# Binder replacements against Diacronema lutheri nitrate reductase

The starting design is an 83-residue minibinder that rests two helices and their connecting loop against strands of nitrate reductase from Diacronema lutheri. All structures and binding effects here are computed rather than measured, so they may be mistaken.

Target, possibly a single domain: MIQLGKANGAARAELARVRDAVEAKLPASGEWADVAVMVNQIECKEPGCAPIETVISLLVIGAPRKAKVFKPVAEVTEADVDAVVLELLRIGAPAS

Starting binder: MKKLSKKEKIEHYRQLIIEVLKDIKSDKKKYEFDADGFANFLKKFAKKFPKEFKEILAELLEKAKKIGREEIYEVIKEVAKEA

Here is the predicted structure of the unmutated complex.
């Protein structure tokens, strides 16, 4: 009997929740159609840093991008996602 | 950002995989890795460039074994079955 993923189910669900929310706010066509989104929770060891942070990555071929939310993934809100998406799209948003 | 050739796109896929795996090696300290998101990325690579994905598959599996996180190894195996 294989017992995969049972111990990490709650964390996995929170990563998926945030990933899905980011994906829903990305343009569905053009250069964004092939973008993969990753949402990782990492420990920040730097002085003055929050102990746990969420890193949201757009795996854009030729121009990868990251943005951080300085809280655990379980605490990331829709407002946090809105702000992250705006930041991530800013780099790749030409005038037209 | 300029338009990328097929060969440049393949190289960028390889580079992004390396960068993702590099972050995992720094994850000895409470790192929740998005294996499903990584699998989604690998599926895009394998679908667009199946030959080139298969050429690096053995290397990817070896790197995943050295990292010691089963979820990474398993998602690579699952993507490879579909390629």
């Amino acid at each position: 009997m294989i017992q995969l993923g049972k111990a990490n189910g709650a964390a996995r669900a929170e990563l998926a929740r945030v990933r899905d929310a980011v994906e829903a706010k990305l343009p569905a066509s053009g250069e964004w159609a092939d973008v993969a989104v990753m949402v990782n929770q990492i420990e920040c060891k730097e002085p003055g840093c929050a102990p746990i942070e969420t890193v949201i990555s757009l795996l854009v071929i030729g121009a990868p991008r990251k943005a951080k939310v300085f809280k655990p993934v379980a605490e990331v809100t829709e407002a946090d996602v809105d702000a992250v998406v705006l930041e991530l799209l800013r780099i790749g948003a030409p005038a037209s | 950002m300029k338009k990328l050739s097929k060969k440049e796109k393949i190289e960028h896929y390889r580079q992004l995989i390396i960068e993702v795996l590099k972050d995992i090696k720094s994850d000895k300290k409470k790192y929740e890795f998005d294996a499903d998101g990584f699998a989604n990325f690998l599926k895009k690579f394998a679908k667009k460039f199946p030959k080139e994905f298969k050429e690096i598959l053995a290397e990817l599996l070896e790197k995943a074994k050295k990292i010691g996180r089963e979820e990474i190894y398993e998602v690579i195996k699952e993507v490879a079955k579909e390629a």

Binder His12, Tyr13, Leu16 and Val20 in helix 1, with Phe38 and Phe41 in helix 2, cover a nonpolar patch around target Met38, Leu59 and Ile61. The binder's connecting loop runs along the target strand from Val39 to Ile42. Binder Asp23, Asp34, Asp36 and Lys48 form salt bridges with target Lys66, Arg19, Arg12 and Asp34, respectively.

## 1. Y13L+D34E

What Y13L+D34E does to predicted binding is weaken it sharply relative to the starting design. Binder Tyr13 ordinarily leans on target Ile61, while binder Asp34 pairs with target Arg19 and hydrogen-bonds to the Val39 backbone. The candidate finds no reliable placement. Glutamate keeps the charge, so its extra length may spoil a close fit, though the smaller side chain at position 13 could also contribute.

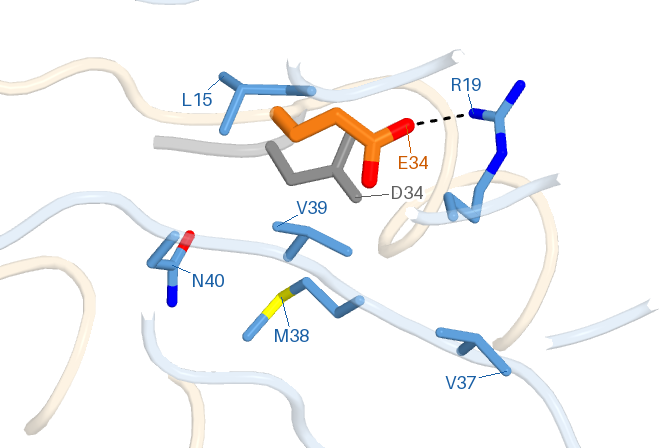
D34E, with the old side chain gray and the new one orange, near target Arg19, Val39 and Asn40 in blue. Dashes in these pictures mark polar contacts in a single prediction; the discussion ignores those that don't recur across predictions.

## 2. V20W+E32T

For V20W+E32T, we'd expect weaker binding than for the current lead, still the starting design. In helix 1, Trp20 keeps valine's contact with target Met38 but loses Leu59. In the loop, Thr32 retains the backbone hydrogen bond to target Gln41 but leaves Ala11. Binder Phe33 and Phe41 also lose packing, suggesting that the bulky indole disturbs its neighbors.

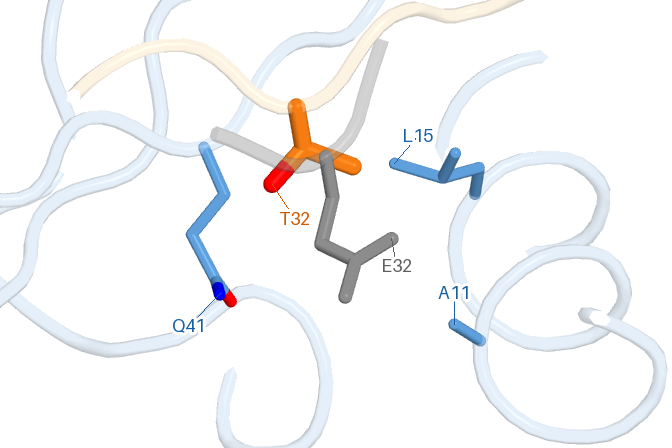
E32T beside target Ala11, Leu15 and Gln41.

## 3. H12E+K48H

The predicted binding outcome for H12E+K48H, compared with the current lead, is a wash. Glu12 in helix 1 lies against target Ile61 and Gly62 as histidine does. In helix 2, His48 trades the salt bridge to target Asp34 for a hydrogen bond. Both positions keep their partners, which may explain the tolerance. Neither replacement is kept.

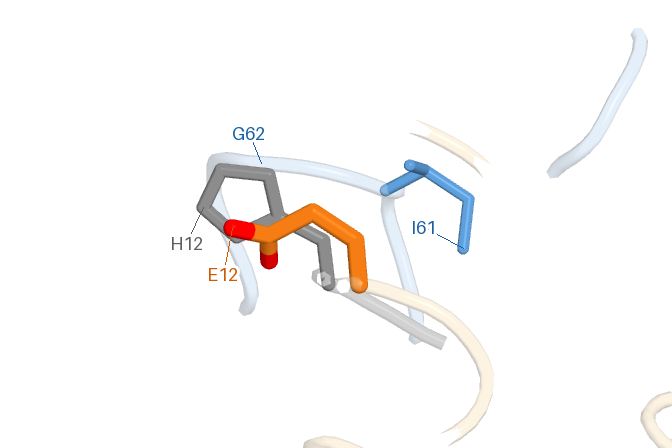
H12E next to target Ile61 and Gly62.

## 4. F33W

Carrying F33W, the binder forms a modelled interaction that roughly matches the current lead's. Loop residue Phe33 sits against target Met38, whereas the larger tryptophan only grazes target Leu15, Met38 and Asn40. New contacts elsewhere, including binder Lys44 with target Ala33 and Val35, may offset the looser fit. Phenylalanine stays.

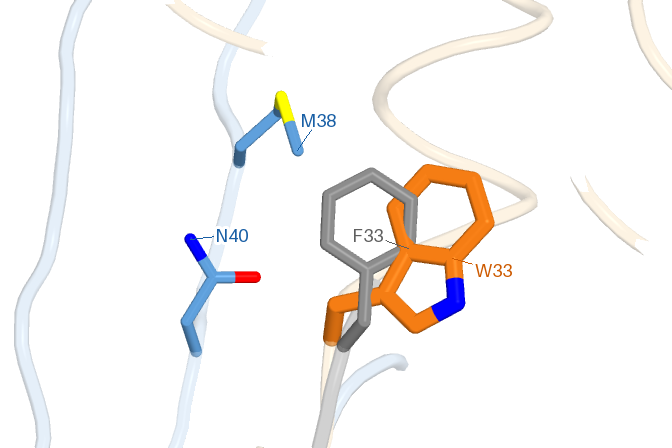
F33W with target Met38 and Asn40.

## 5. F38N+K48E

F38N+K48E is predicted to weaken binding greatly. In the current lead's helix 2, Phe38 touches target Met38 and Lys48 pairs with target Asp34; the candidate cannot be placed with confidence. Asparagine removes a nonpolar ring that may also support the binder's fold, and glutamate would face another acid. Either could be responsible.

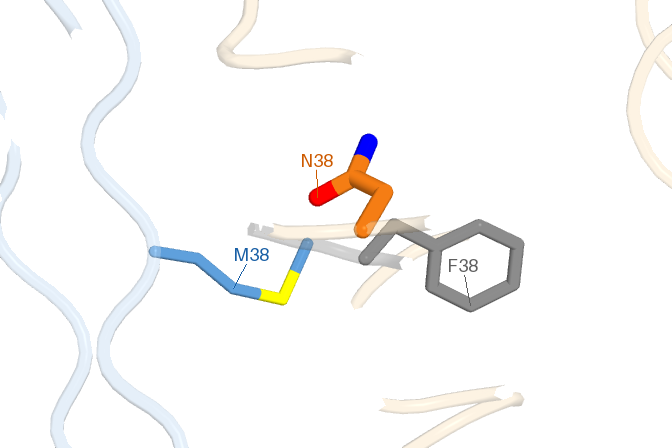
F38N near target Met38.

## 6. D34Y

For D34Y, we'd expect binding to be far weaker than the current lead's. No dependable arrangement emerges, and this time a single replacement is responsible. The binder's loop aspartate offers a compact carboxylate to target Arg19 and the Val39 backbone. Tyrosine cannot form that salt bridge and is probably too large for the same hydrogen-bond geometry.

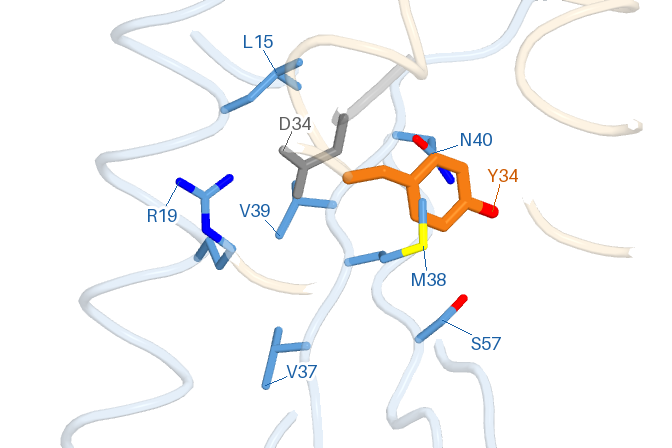
D34Y laid onto the earlier design's pose, among target Leu15, Arg19, Val39 and Asn40.

## 7. K48M

With the current lead as the comparison, the computed binding outcome for K48M is about even. Methionine gives up the salt bridge from helix 2 to target Asp34 and makes no lasting contact in return. The bridge therefore seems to contribute little, as is common for charge pairs exposed to water. Lysine stays.

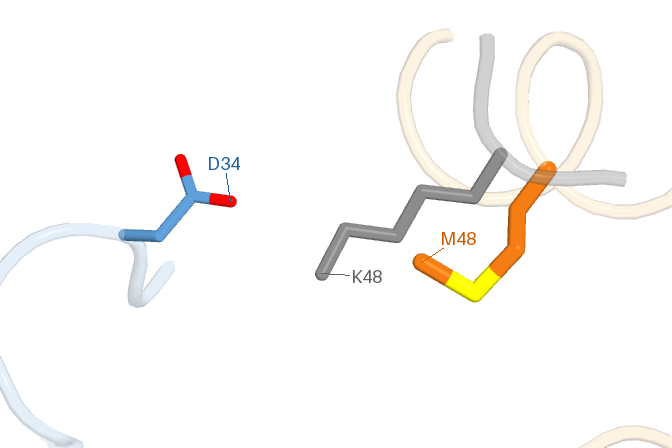
K48M beside target Asp34.

## 8. D23F+F41R

Carrying D23F+F41R, the binder forms a predicted interaction far weaker than the current lead's. Its position on the target becomes uncertain. Phe23 removes the helix 1 charge that pairs with target Lys66. Arg41 puts a charge where the helix 2 phenylalanine covers target Ala36, Leu59 and Ile61. Burying arginine there would probably be costly, but the two effects are not separated.

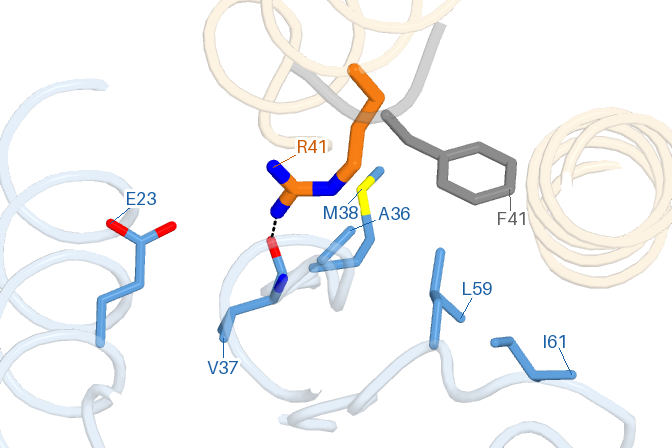
F41R with target Ala36, Met38, Leu59 and Ile61.

## 9. F33Y+D34W

What F33Y+D34W does to modelled binding is weaken it severely. Tyr33 adds a hydroxyl to the loop ring that meets target Met38, and Trp34 substitutes a bulky neutral ring for the partner of target Arg19. The resulting complex is too uncertain for its contacts to be read. Given D34Y, losing the aspartate is the likelier cause.

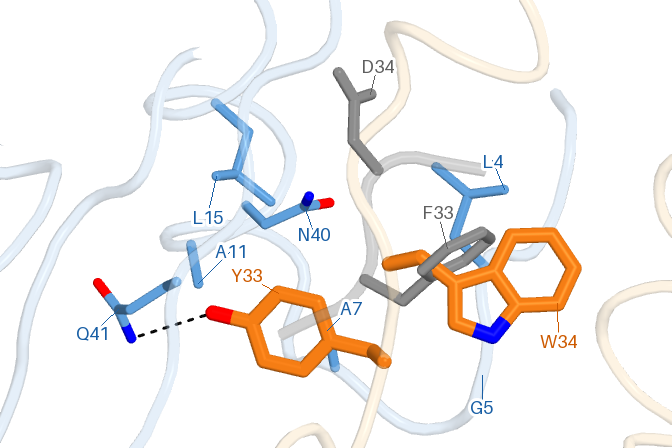
F33Y+D34W with target Ala11, Leu15, Asn40 and Gln41.

## 10. K2P+E32V

For K2P+E32V, we'd expect stronger binding than the current lead's. Loop residue Val32 keeps the backbone hydrogen bond and packing with target Gln41, and meets target Leu15 instead of Ala11. Valine is nonpolar and favors extended backbones, which may suit this strand pairing. Binder position 2 makes no steady contact before or after, though proline could matter indirectly. Despite losing binder Asp23's bridge to target Lys66, this candidate becomes the current lead.

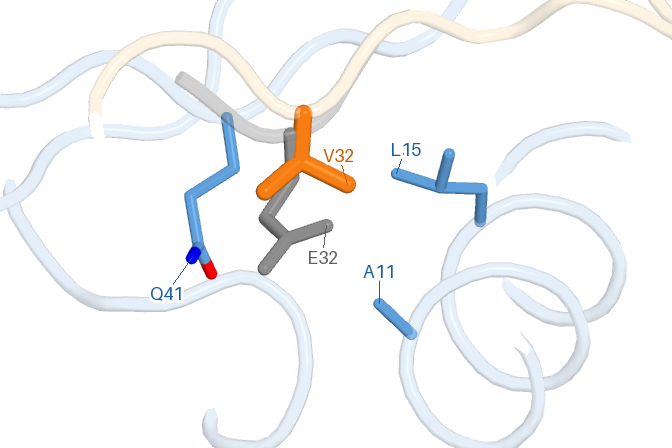
E32V among target Ala11, Leu15 and Gln41.

## 11. D34Q+F41Q

The predicted binding outcome for D34Q+F41Q, set against the current lead, is a large loss. No convincing placement remains. Glutamine at binder position 34 can hydrogen-bond but lacks the charge for target Arg19. At position 41 it offers a polar amide where a ring covers target Ala36, Leu59 and Ile61. Both replacements plausibly hurt.

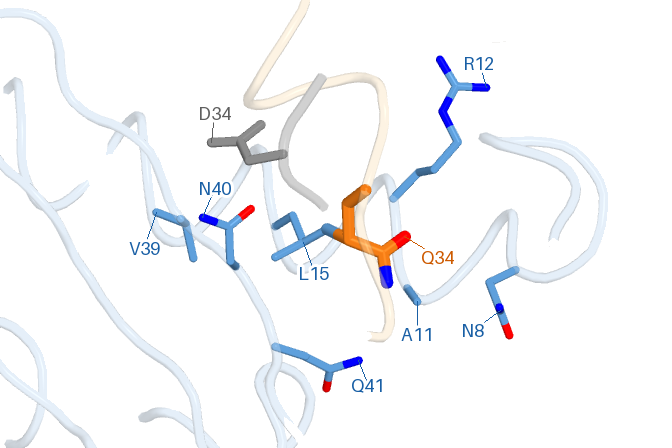
D34Q with target Arg12, Leu15, Val39 and Asn40.

## 12. L16H+K30V

With L16H+K30V, the computed interaction is much weaker than the current lead's. His16 in helix 1 keeps target Leu59 and Pro64 and hydrogen-bonds to the Val60 backbone, but loses Ile61. Loop residue Val30 preserves the backbone bond to target Glu43 and touches Lys45. The new hydrogen bonds, here and elsewhere, may not repay the cost of putting a polar ring on a nonpolar patch, although valine's share is unknown.

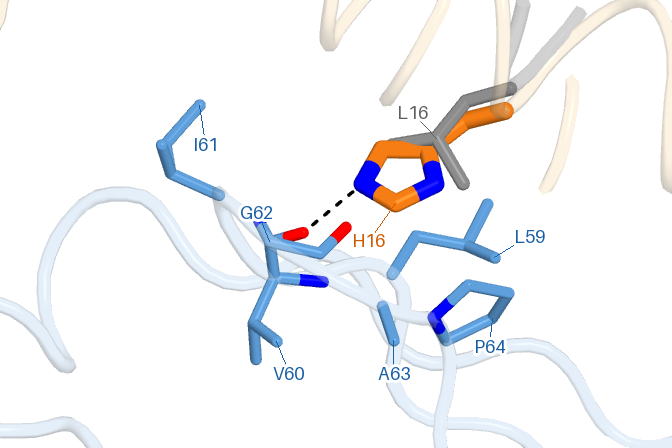
L16H beside target Leu59, Val60, Ile61 and Pro64.

## 13. E11R+K44L

What E11R+K44L does to predicted binding is strengthen it. In the current lead, Lys44 in helix 2 touches target Ala36 and forms a salt bridge with target Asp34. Leucine keeps only the packing against that aspartate, which binder Lys48 now joins. Position 11 in helix 1 has no stable target contact either way. These contacts do not readily explain the gain; helix stability or overall charge might. Both replacements carry forward.

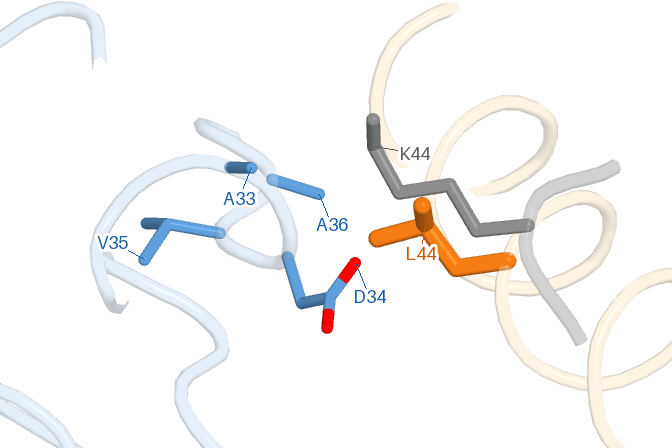
K44L near target Ala33, Asp34, Val35 and Ala36.

## 14. K30E+V32I

For K30E+V32I, we'd expect binding on par with the current lead's. In the loop, Glu30 turns a like-charge encounter with target Lys45 into a salt bridge, while Ile32 reproduces valine's contacts with target Leu15 and Gln41. Both backbone hydrogen bonds persist and may matter more than the added charge pair. The current lead stands.

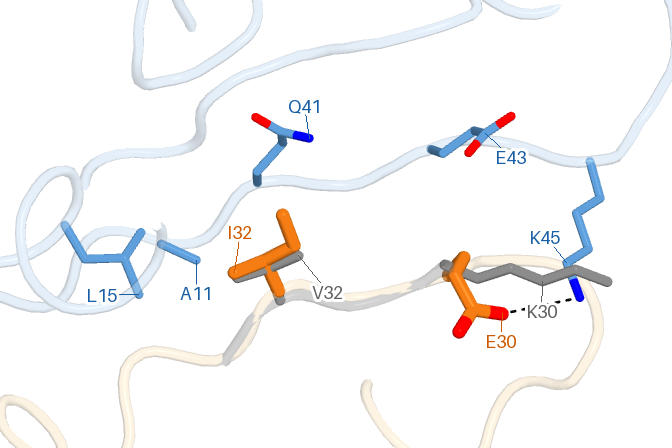
K30E+V32I with target Leu15, Gln41, Glu43 and Lys45.

## 15. K3R+Y31W

The modelled binding outcome for K3R+Y31W, relative to the current lead, is a wash. Loop residue Trp31 covers target Asn40 and Ile42 just as tyrosine does, and Arg3, near the binder's N-terminus, merely brushes target Ser96 where lysine has no steady partner. The larger ring appears to add little, and neither replacement is retained.

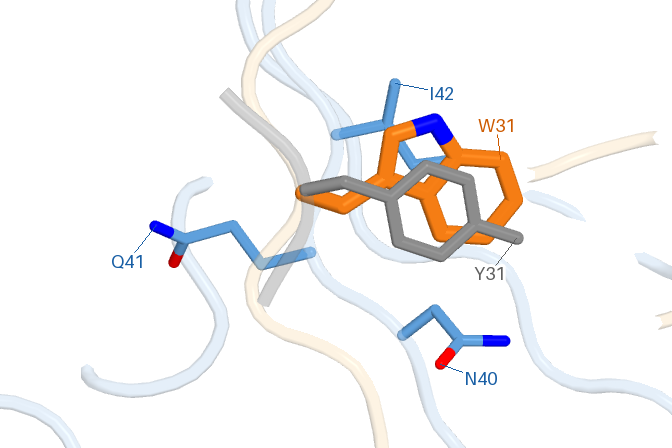
Y31W alongside target Asn40, Gln41 and Ile42.

## 16. M1S

Carrying M1S, the binder forms a predicted interaction stronger than the current lead's. Its terminal methionine rests on target Pro94 and Ala95, whereas the small, polar serine only skims target Glu31. The gain belongs to this replacement alone, but the contacts do not account for it. Ser1 joins the current lead.

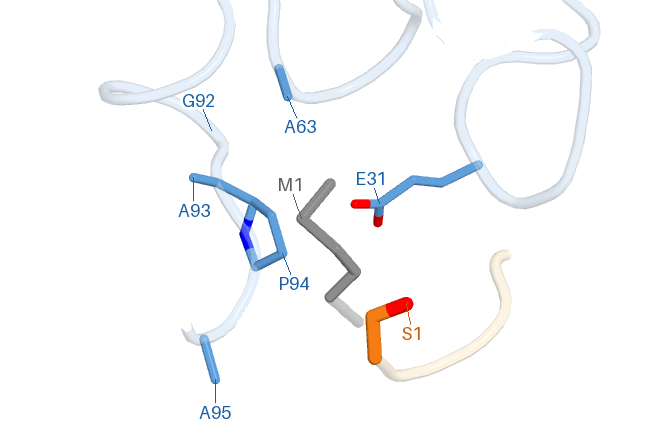
M1S with target Glu31, Pro94 and Ala95.

## 17. K30M+F38Y

K30M+F38Y leaves predicted binding about as it is. Loop residue Met30 keeps the backbone bond to target Glu43, shedding both the packing there and the repulsion from target Lys45. In helix 2, Tyr38 settles against target Met38, which the current lead's phenylalanine hardly reaches. Binder Asp23's bridge to target Lys66, present again in the current lead, drops out. These small shifts may cancel, and the candidate is set aside.

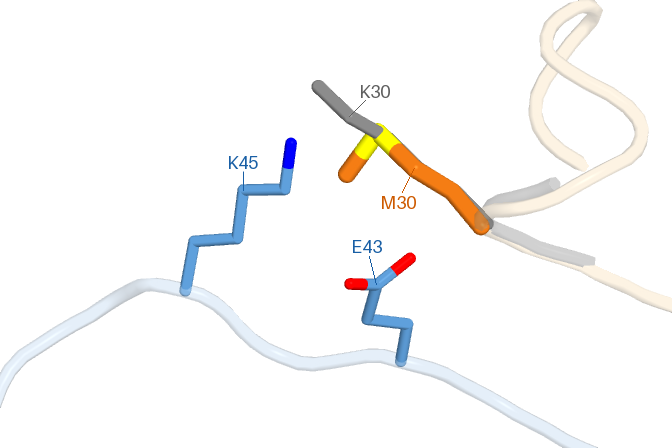
K30M near target Glu43 and Lys45.

## 18. L4F+V32P

For L4F+V32P, we'd expect weaker binding than the current lead's. Near the binder's N-terminus, Phe4 keeps target Ile61 and adds Gly62 and Ala95. Loop residue Pro32 touches target Ala11 but loses the backbone bond to Gln41, and binder Lys30 loses its own to target Glu43. Proline has no backbone NH to donate, so broken strand pairing is the likely explanation, although it is not tested alone.

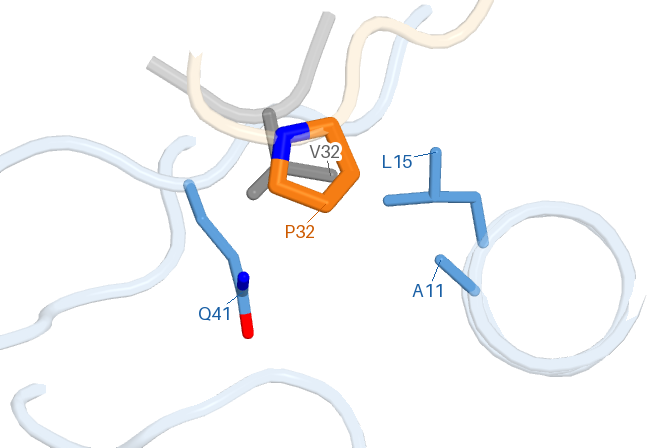
V32P with target Ala11, Leu15 and Gln41.

## The resulting design

The best design overall is candidate 16, carrying M1S+K2P+E11R+E32V+K44L. Its interface is modelled with confidence, and its predicted binding is far stronger than the starting design's.

Final binder: SPKLSKKEKIRHYRQLIIEVLKDIKSDKKKYVFDADGFANFLKLFAKKFPKEFKEILAELLEKAKKIGREEIYEVIKEVAKEA

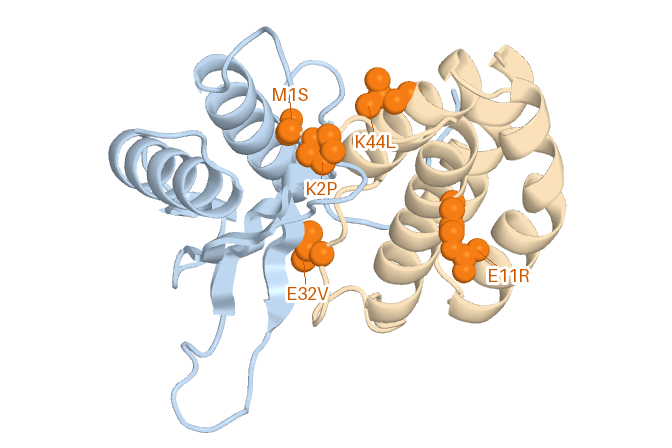
The final complex, with the target pale blue, the binder pale orange and side chains that differ from the start as orange spheres.

## What this target wants from a binder

The predictions favor an extended binder loop whose backbone at positions 30 and 32 pairs with target Glu43 and Gln41. Valine or isoleucine suits position 32, aromatic rings fit at 31 and 33, and position 30 accepts either charge or methionine. The clearest preference is for aspartate at binder position 34, facing target Arg19 and the Val39 backbone. Every candidate replacing it fares far worse, although only tyrosine is tested alone.

On the helices, the predictions favor nonpolar side chains such as binder Leu16, Val20 and Phe41 over target Met38, Leu59 and Ile61. Salt bridges from binder positions 23, 30 and 48 appear optional. Ser1 helps for unclear reasons, while Pro2 with Val32 and Arg11 with Leu44 are supported as pairs.

Judging from paired replacements, the things to avoid are polar or charged residues at binder positions 16, 38 and 41, apart from the tolerated Tyr38, along with a bulky ring at 20 and proline at 32.